Student: The target is a cysteine-rich CPXCG protein from Echinicola: MHYYCFLLSKPCFNHSIHAMLTVEHHFTCPHCLAPISMILDLSVSPQKYIEDCEVCCQPINIYFESEGDNITYFSSNPVEQ

The starting design is an antibody Fv: VH: EVHLQQSGPELVKPGASVKMSCKTSGYTSTIYMIHWMKQSHGKSLEWIGGIVTFNGKTTYNQKFKVRATLTVGRSSSTAYMDLRSLTSEDSAVYYCVRMWKENGRRSDVWGAGTTVTVSS VL: DIVLTQSPGSLTVSLGQRATISCRASESINVDGYNRLHWYQQKPGQSPKLLIYRASNLQFGIPARFNGSGSGTDFALTINPVEADDVATYFCQQDKNFPMTFGGGTKLEIK

Computed backbone of the complex, before any changes:
């Protein structure tokens, strides 16, 4: 069923199921205030982890909740020193 | 690909100020952070501070905050450091460095350094 | 400020031998399982070059004979086997906290 939709000019899932489960989320780094993005895996909710800012390399506490394709809550906080 | 071109050497007297530059070239984002490092001859490196090119936000090592000023010329892709009230202890090589994360990896690019010599 | 203490200050080895350089942090630099310690090589007259990030991850283009290890406060850089091209000063660096800080350096020489 899936590759039928994929192969027969139905663009609904021409991007793999994996691509629909991940999203590039844009936000502001709490350390350097630069606009940055992270790839979130929406198939796992809730998620909490630490990831470095792409601009300043400082560690950020990431927390998000999702339902299907939608982010229902997102927060980013500096890791306390 | 990414290159940081630093201004040439400076020979100055005690009490003077210097302003050195760090121009970014190559294909890169307009949003990045430039760090400045001091290395006295034969010694280790000291972080002076950093500046984000997008918004001009600065973070300083308190040791240097009184005498160092970091700025950017966003249209020229150039970061600047103004270092004031120089003494012989400021004789060093000063590096600009871009540090960032890309694809989960840490990356950096260093300038060749600006040599500052303070002579009495 | 987090102080990084390297030892030895200098080290002389024969080609093909193992060299081990120690770095000790004044406090833990582990953040949620990630050790925020990095290793740099600086050859005479050159800018520093990143070798190892987050204690143990080899930077792209760096030979596998470079290896980083340790956690928390105690870290090591091992070069095995040492080659002539490895003559340099090696620095550890932390970025858990600003100001980021560097160790005092270890000069590696070949007999």
């Amino acid at each position: 069923m899936h590759y039928y939709c994929f192969l027969l000019s139905k663009p609904c899932f021409n991007h793999s199921i994996h691509a629909m489960l991940t999203v590039e989320h844009h936000f502001t780094c709490p350390h350097c205030l630069a606009p940055i993005s992270m790839i979130l895996d929406l198939s796992v909710s809730p998620q909490k982890y630490i990831e470095d800012c792409e601009v300043c390399c400082q560690p950020i506490n990431i927390y998000f909740e999702s339902e299907g394709d939608n982010i229902t809550y997102f927060s980013s906080n500096p890791v306390e020193q | 690909e990414v290159h940081l071109q630093q201004s040439g050497p400076e020979l100055v007297k005690p009490g003077a100020s210097v302003k050195m530059s760090c121009k970014t070239s190559g294909y890169t984002s307009t949003i990045y952070m430039i760090h400045w490092m001091k290395q006295s001859h034969g010694k280790s490196l000291e972080w002076i501070g950093g500046i984000v090119t997008f918004n001009g936000k600065t973070t300083y090592n308190q040791k240097f905050k009184v005498r160092a000023t970091l700025t950017v010329g966003r249209s020229s892709s150039t970061a600047y450091m103004d270092l004031r009230s120089l003494t012989s202890e400021d004789s060093a090589v000063y590096y600009c460095v871009r540090m960032w994360k890309e694809n989960g990896r840490r990356s950096d690019v260093w300038g060749a350094g600006t040599t500052v010599t303070v002579s009495s | 400020d987090i102080v990084l203490t390297q030892s030895p200050g200098s080290l002389t080895v024969s080609l093909g031998q193992r060299a081990t350089i120690s770095c000790r942090a004044s406090e833990s630099i582990n953040v949620d399982g990630y050790n925020r310690l990095h290793w740099y090589q600086q050859k005479p007259g050159q800018s520093p070059k990143l070798l190892i990030y987050r204690a143990s991850n080899l930077q792209f283009g760096i030979p596998a004979r470079f290896n980083g290890s340790g956690s928390g406060t105690d870290f090591a850089l091992t070069i095995n086997p040492v080659e002539a091209d490895d003559v340099a000063t090696y620095f550890c660096q932390q970025d858990k906290n600003f100001p980021m800080t560097f160790g005092g350096g270890t000069k590696l020489e070949i007999k």

How does it sit on the target?

Tutor: These structures and binding effects are predictions, and experiments might show otherwise. Numbering is sequential along each chain; H: and L: mark the binder's heavy and light chains, and unprefixed residues are the target's.

H:Lys101 forms a salt bridge with Glu51 and hydrogen bonds with the backbones of Asp52 and Glu54. L:Arg36 pairs with Asp52, bonds to the Cys57 backbone and rests on Pro59. Around them, H:Ile31 and H:Phe54 cover Pro35, H:Met33 meets Val55 and Cys56, H:Asn55 and H:Lys57 engage Cys32 and Leu33, and L:Phe98 lies against Gln58. This is our first working design.

Student: Where does the candidate with L:D32M and L:R36T land relative to it?

Tutor: Below it, in the predictions. L:Met32 keeps the aspartate's contact with Ile50, but L:Thr36 loses arginine's bonds to Asp52 and Cys57 and only grazes Pro59. L:Tyr34 gains a hydrogen bond to Asp52, apparently too little compensation.

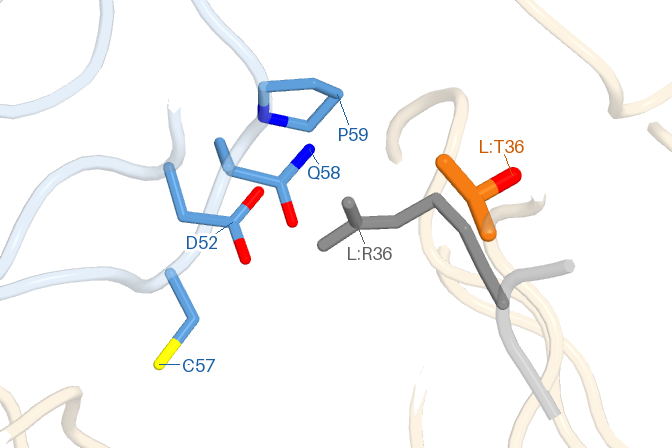
L:R36T beside Asp52, Cys57 and Pro59, with the old side chain gray, the new one orange and target residues blue. Each close-up shows one of several predicted models, with close polar atoms joined by dashes; the discussion ignores those that don't recur across predictions.

Student: Do H:G56S and H:S107K gain or lose affinity?

Tutor: They gain predicted affinity, and both enter the working design. Neither position has a steady target contact before or after, so contacts don't explain the gain.

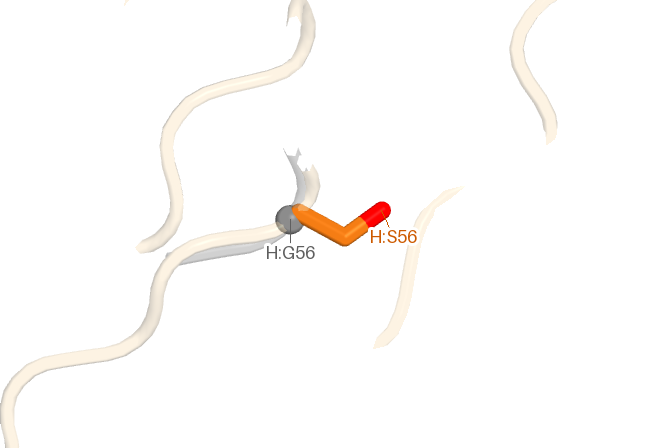
H:G56S, with no target residue close enough to draw.

Student: True or false: with H:F54L and H:K101R, the binder no longer binds as well.

Tutor: True, it is predicted to bind far less well. The old residues hold Pro35 and the stretch around Glu51, while the candidate has no reliable placement. Arginine keeps the charge, so shape may matter, but either substitution could be responsible.

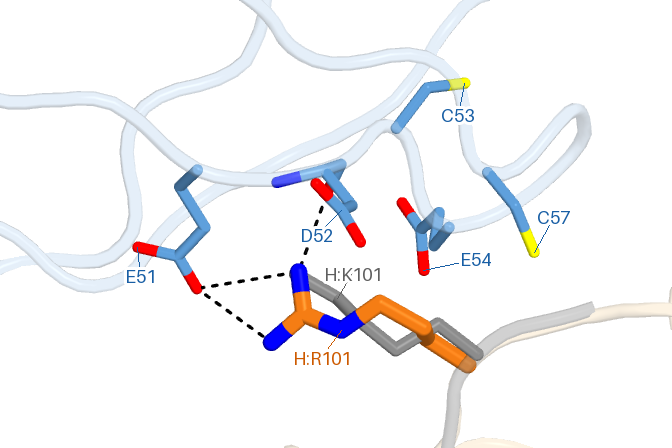
H:K101R beside Glu51, Asp52 and Glu54.

Student: Do L:N30D and L:F98Y push affinity up or down?

Tutor: Up, as modelled, and both are kept. L:Tyr98 lies against Gln58 as phenylalanine does, and L:Asp30, like asparagine, makes no lasting contact. The added hydroxyl may suit a polar neighbor, though no new bond appears.

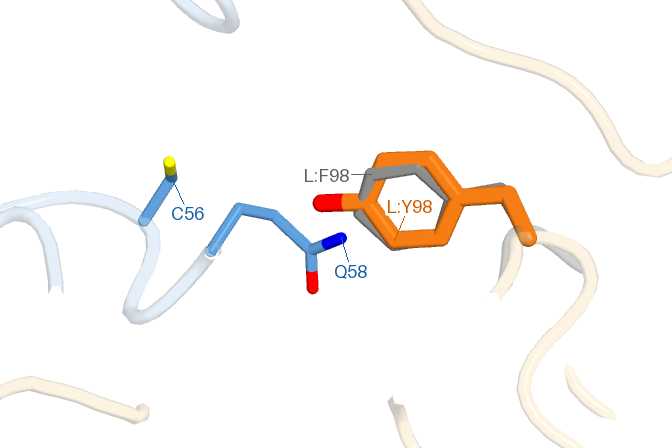
L:F98Y beside Cys56 and Gln58.

Student: Where do H:T28S and L:Q59A leave us?

Tutor: About level in predicted binding, so the working design stands. Neither position engages the target in either form, and L:Val31 loses its Ile50 contact at no evident cost.

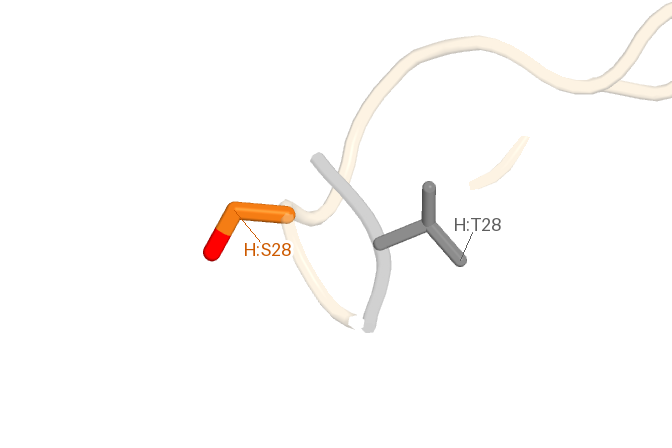
H:T28S, with no target residue in drawing range.

Student: Is affinity gained or lost with H:R105E and L:Q59A?

Tutor: Neither; computed affinity is about the same, and the pair is set aside. Both positions lack steady target contacts throughout, which may be why even a charge reversal is tolerated.

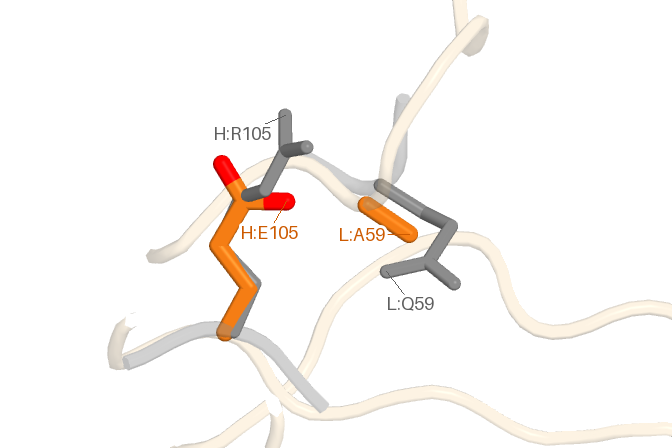
H:R105E and L:Q59A, with no target residue near enough to show.

Student: True or false: H:F54G with H:K101F weakens binding.

Tutor: True, by prediction. H:Gly54 gives up Pro35, and H:Lys57 loses a hydrogen bond to the His31 backbone. H:Phe101 keeps the backbone bond with Glu54 and leans on Asp52 and Cys57, but an uncharged ring cannot replace the salt bridge to Glu51, a plausible cost.

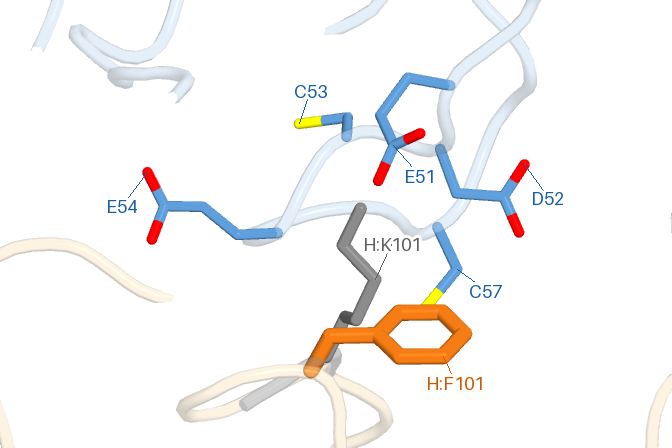
H:K101F beside Glu51, Asp52, Glu54 and Cys57.

Student: Which way do H:M33R and L:R54Y move affinity?

Tutor: Far down, in the model. H:Arg33 trades methionine's packing against Cys56 for a Cys57 contact and bonds to the Glu54 and Val55 backbones. L:Tyr54 swaps a faint contact with Asp52 for one with Ile50. The binder shifts, and H:Asn55 and H:Lys57 release Cys32. Perhaps a charged side chain fits poorly in methionine's place.

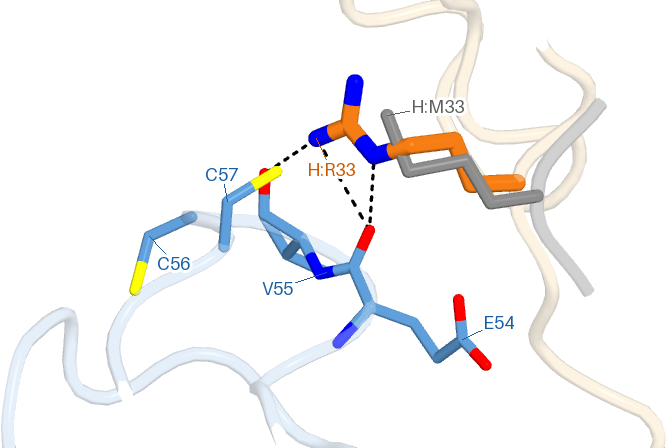
H:M33R beside Glu54, Val55, Cys56 and Cys57, with the old binder laid onto the new pose.

Student: Where does H:F54G with L:Y98R land?

Tutor: On par in the predictions, so neither is adopted. L:Arg98 maintains the Gln58 contact, while H:Gly54 again leaves Pro35 and the His31 bond disappears. Those losses seem affordable, pointing to H:K101F as the likelier problem in the earlier pairing.

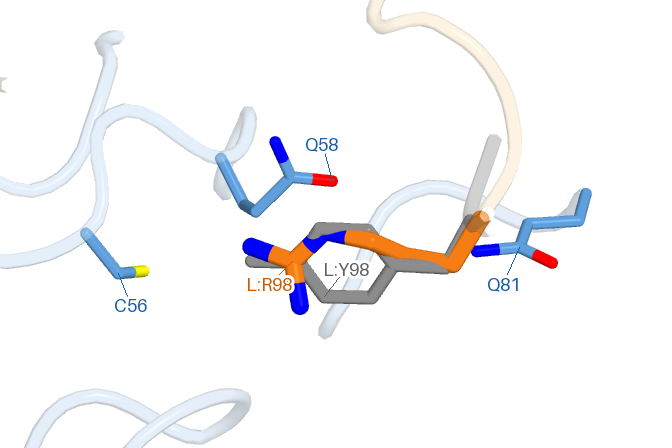
L:Y98R beside Cys56, Gln58 and Gln81.

Student: Does the candidate with H:I31V and L:Y98W gain or lose affinity?

Tutor: Neither; expected affinity holds, and the working design stays. H:Val31 touches Val55 as well as Pro35, and the larger L:Trp98 reaches His31 and Cys56 besides Gln58, while H:Lys57 loses its His31 bond. Broader contact need not mean improvement.

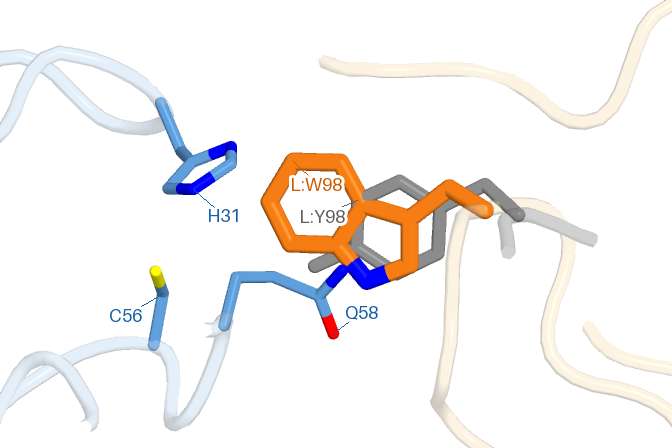
L:Y98W beside the target's His31, Cys56 and Gln58.

Student: True or false: binding suffers with H:K101H and L:R36V.

Tutor: True, the predicted loss is large. No trustworthy pose emerges, so the new contacts are unknown. Mostly neutral histidine and nonpolar valine replace the partners of Glu51 and Asp52, probably removing both salt bridges at once.

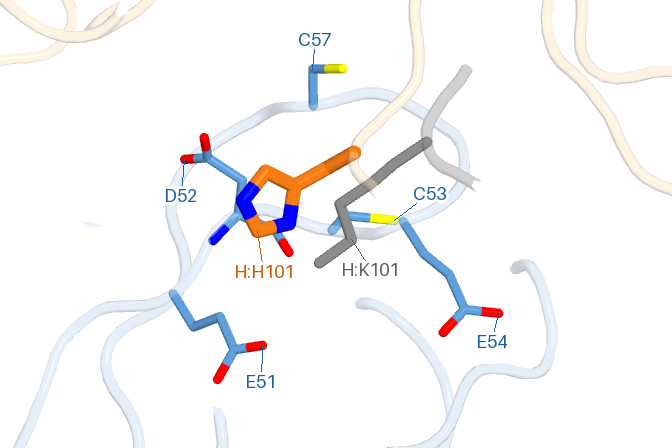
H:K101H beside Glu51, Asp52 and Glu54.

Student: Do H:T28S and H:D108A send affinity up or down?

Tutor: Up, by prediction, and both join the working design. Contacts don't account for it: neither position steadily touches the target, and L:Val31 loses a contact with Pro59. The earlier neutral pair containing H:T28S hints at H:D108A, but that substitution is never tried alone.

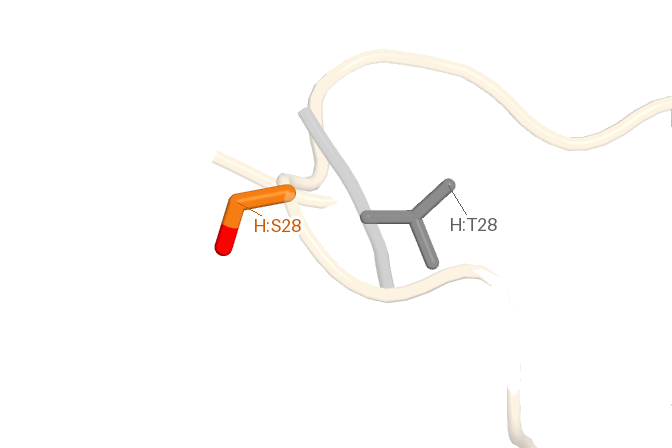
H:T28S, with no target residue close enough to draw.

Student: How does H:F54Y with L:D95I compare with this working design?

Tutor: It is predicted to fall below it. H:Tyr54 still covers Pro35, but L:Ile95 loses a backbone hydrogen bond to Gln58 and only brushes it and Cys57. That loss may outweigh a new salt bridge between H:Arg106 and Asp52.

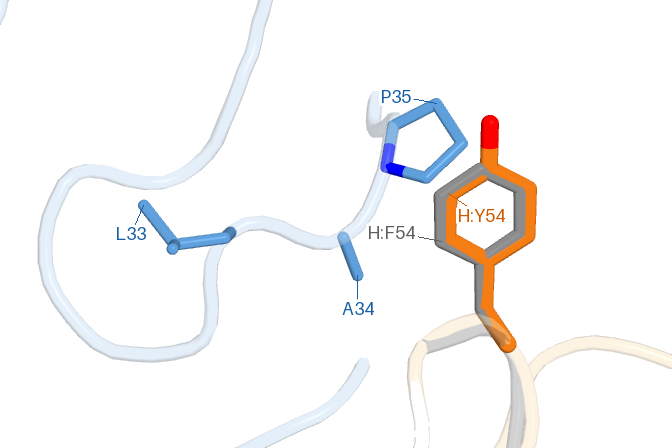
H:F54Y beside Leu33, Ala34 and Pro35.

Student: Do H:K57F and L:R36S bring a gain or a loss?

Tutor: A loss of computed affinity. H:Phe57 keeps Cys32 and Leu33 and adds His31, but short L:Ser36 forfeits the bonds to Asp52 and Cys57 and scarcely reaches Pro59. Although L:Tyr34 picks up Ile50 and Asp52, the missing arginine seems the likelier cause.

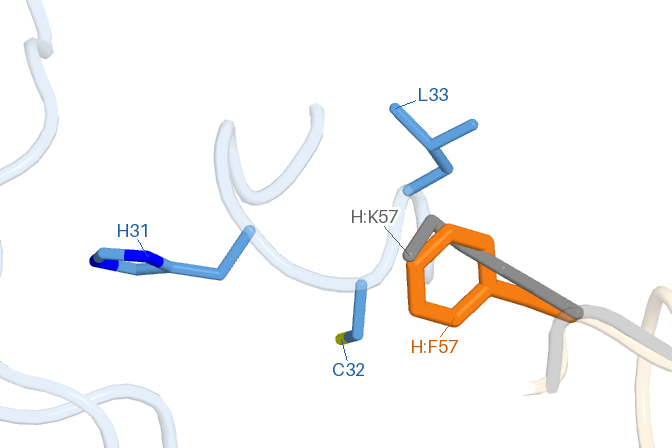
H:K57F beside the target's His31, Cys32 and Leu33.

Student: True or false: with L:R36I and L:D95S, it binds less well.

Tutor: True, as modelled. L:Ile36 preserves the packing against Pro59 but neither polar bond, and L:Ser95 loses the hydrogen bond to Gln58. L:Tyr34 again bonds to Asp52 and takes over Ile50 from L:Asp32. Packing and a neutral hydrogen bond seem poor replacements for a charge pair.

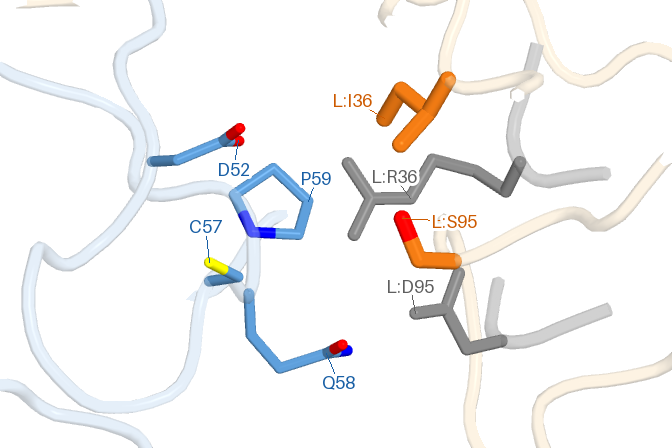
L:R36I and L:D95S beside Asp52, Cys57, Gln58 and Pro59.

Student: In your view, do H:V52D and H:K57R raise or lower affinity?

Tutor: They lower predicted affinity sharply. H:Asp52, like valine, only skims Cys32, while H:Arg57 keeps Leu33 but loses Cys32. H:Asn55 also loses its bond to the Cys32 backbone. An unpaired carboxylate may unsettle this loop, though the two effects can't be separated.

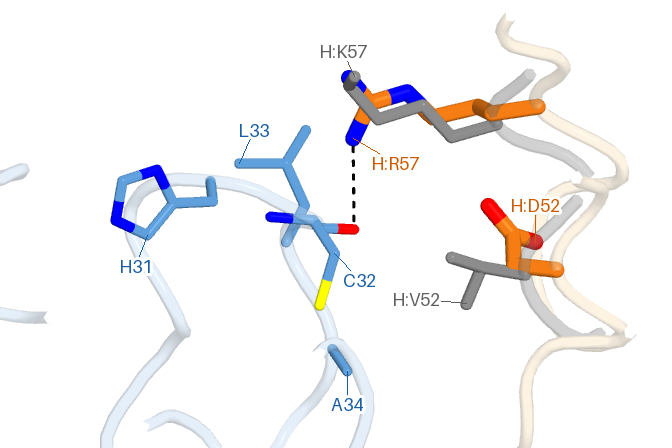
H:K57R and H:V52D beside the target's His31, Cys32, Leu33 and Ala34.

Student: Where does H:F54I with H:R106K land?

Tutor: Roughly on par in the model, so neither is carried forward. The old residues rest against Pro35 and Cys57 respectively, and their replacements hardly reach them, suggesting that neither contact is essential.

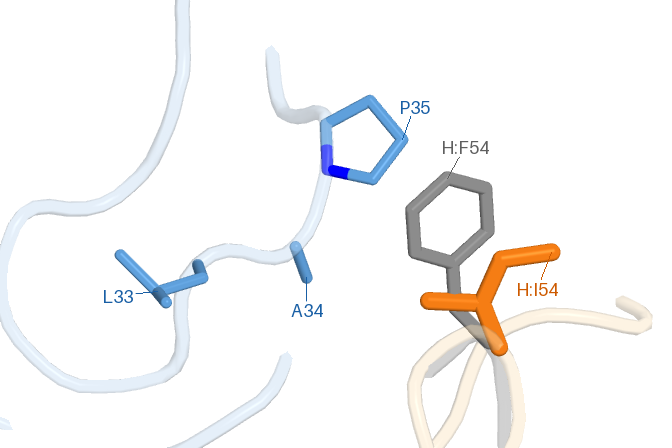
H:F54I beside Leu33, Ala34 and Pro35.

Student: Is affinity gained or lost with H:I31P and L:Y98L?

Tutor: Neither; predicted affinity is about conserved, and the working design stands. H:Pro31 adds Ala34 and Val55 to the Pro35 contact, while L:Leu98 loosens on Gln58 and grazes Gln81. The changes may cancel, or both may matter little.

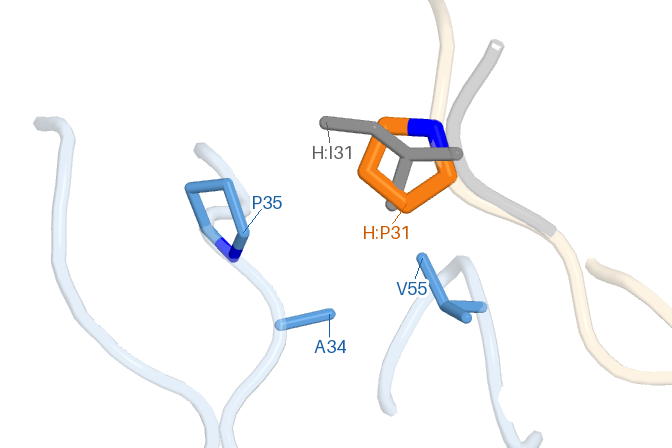
H:I31P beside Ala34, Pro35 and Val55.

Student: Which design is best overall?

Tutor: The one carrying H:T28S, H:G56S, H:S107K, H:D108A, L:N30D and L:F98Y: VH: EVHLQQSGPELVKPGASVKMSCKTSGYSSTIYMIHWMKQSHGKSLEWIGGIVTFNSKTTYNQKFKVRATLTVGRSSSTAYMDLRSLTSEDSAVYYCVRMWKENGRRKAVWGAGTTVTVSS VL: DIVLTQSPGSLTVSLGQRATISCRASESIDVDGYNRLHWYQQKPGQSPKLLIYRASNLQFGIPARFNGSGSGTDFALTINPVEADDVATYFCQQDKNYPMTFGGGTKLEIK

It is predicted to bind far better than the start, with a confidently modelled interface. Of its new residues, only L:Tyr98 steadily contacts the target, so the gains may be indirect, perhaps through loop shape or overall charge.

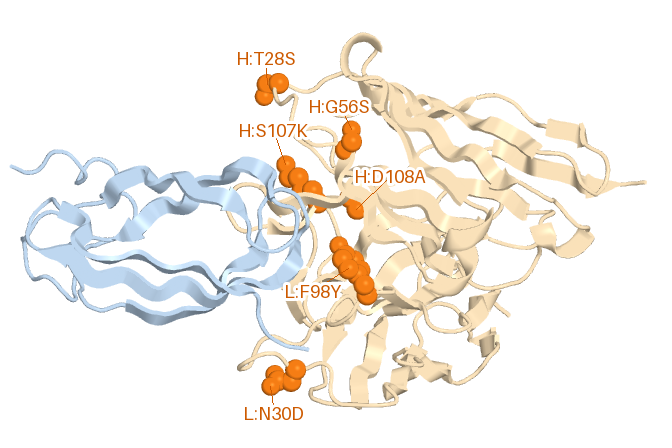
The whole final complex, with the target pale blue, the binder pale orange and side chains that differ from the start as orange spheres.

Student: What does this target want from a binder?

Tutor: The predictions favor long, positive side chains facing its acidic strand: H:Lys101 for Glu51 and L:Arg36 for Asp52, each also bonding to target backbone. Every candidate replacing either fares worse, even with arginine for lysine, though always alongside a second substitution. They also favor nonpolar H:Met33 against Cys56, H:Asn55 and H:Lys57 at Cys32, and L:Asp95 with its bond to Gln58.

H:Ile31, H:Phe54 and L:Tyr98 appear to accept varied side chains, and loop positions outside the contact surface are worth exploring. The predictions argue against short or neutral replacements for the two charged anchors, and against introducing charge in place of H:Met33 or H:Val52, beside the target's cysteines.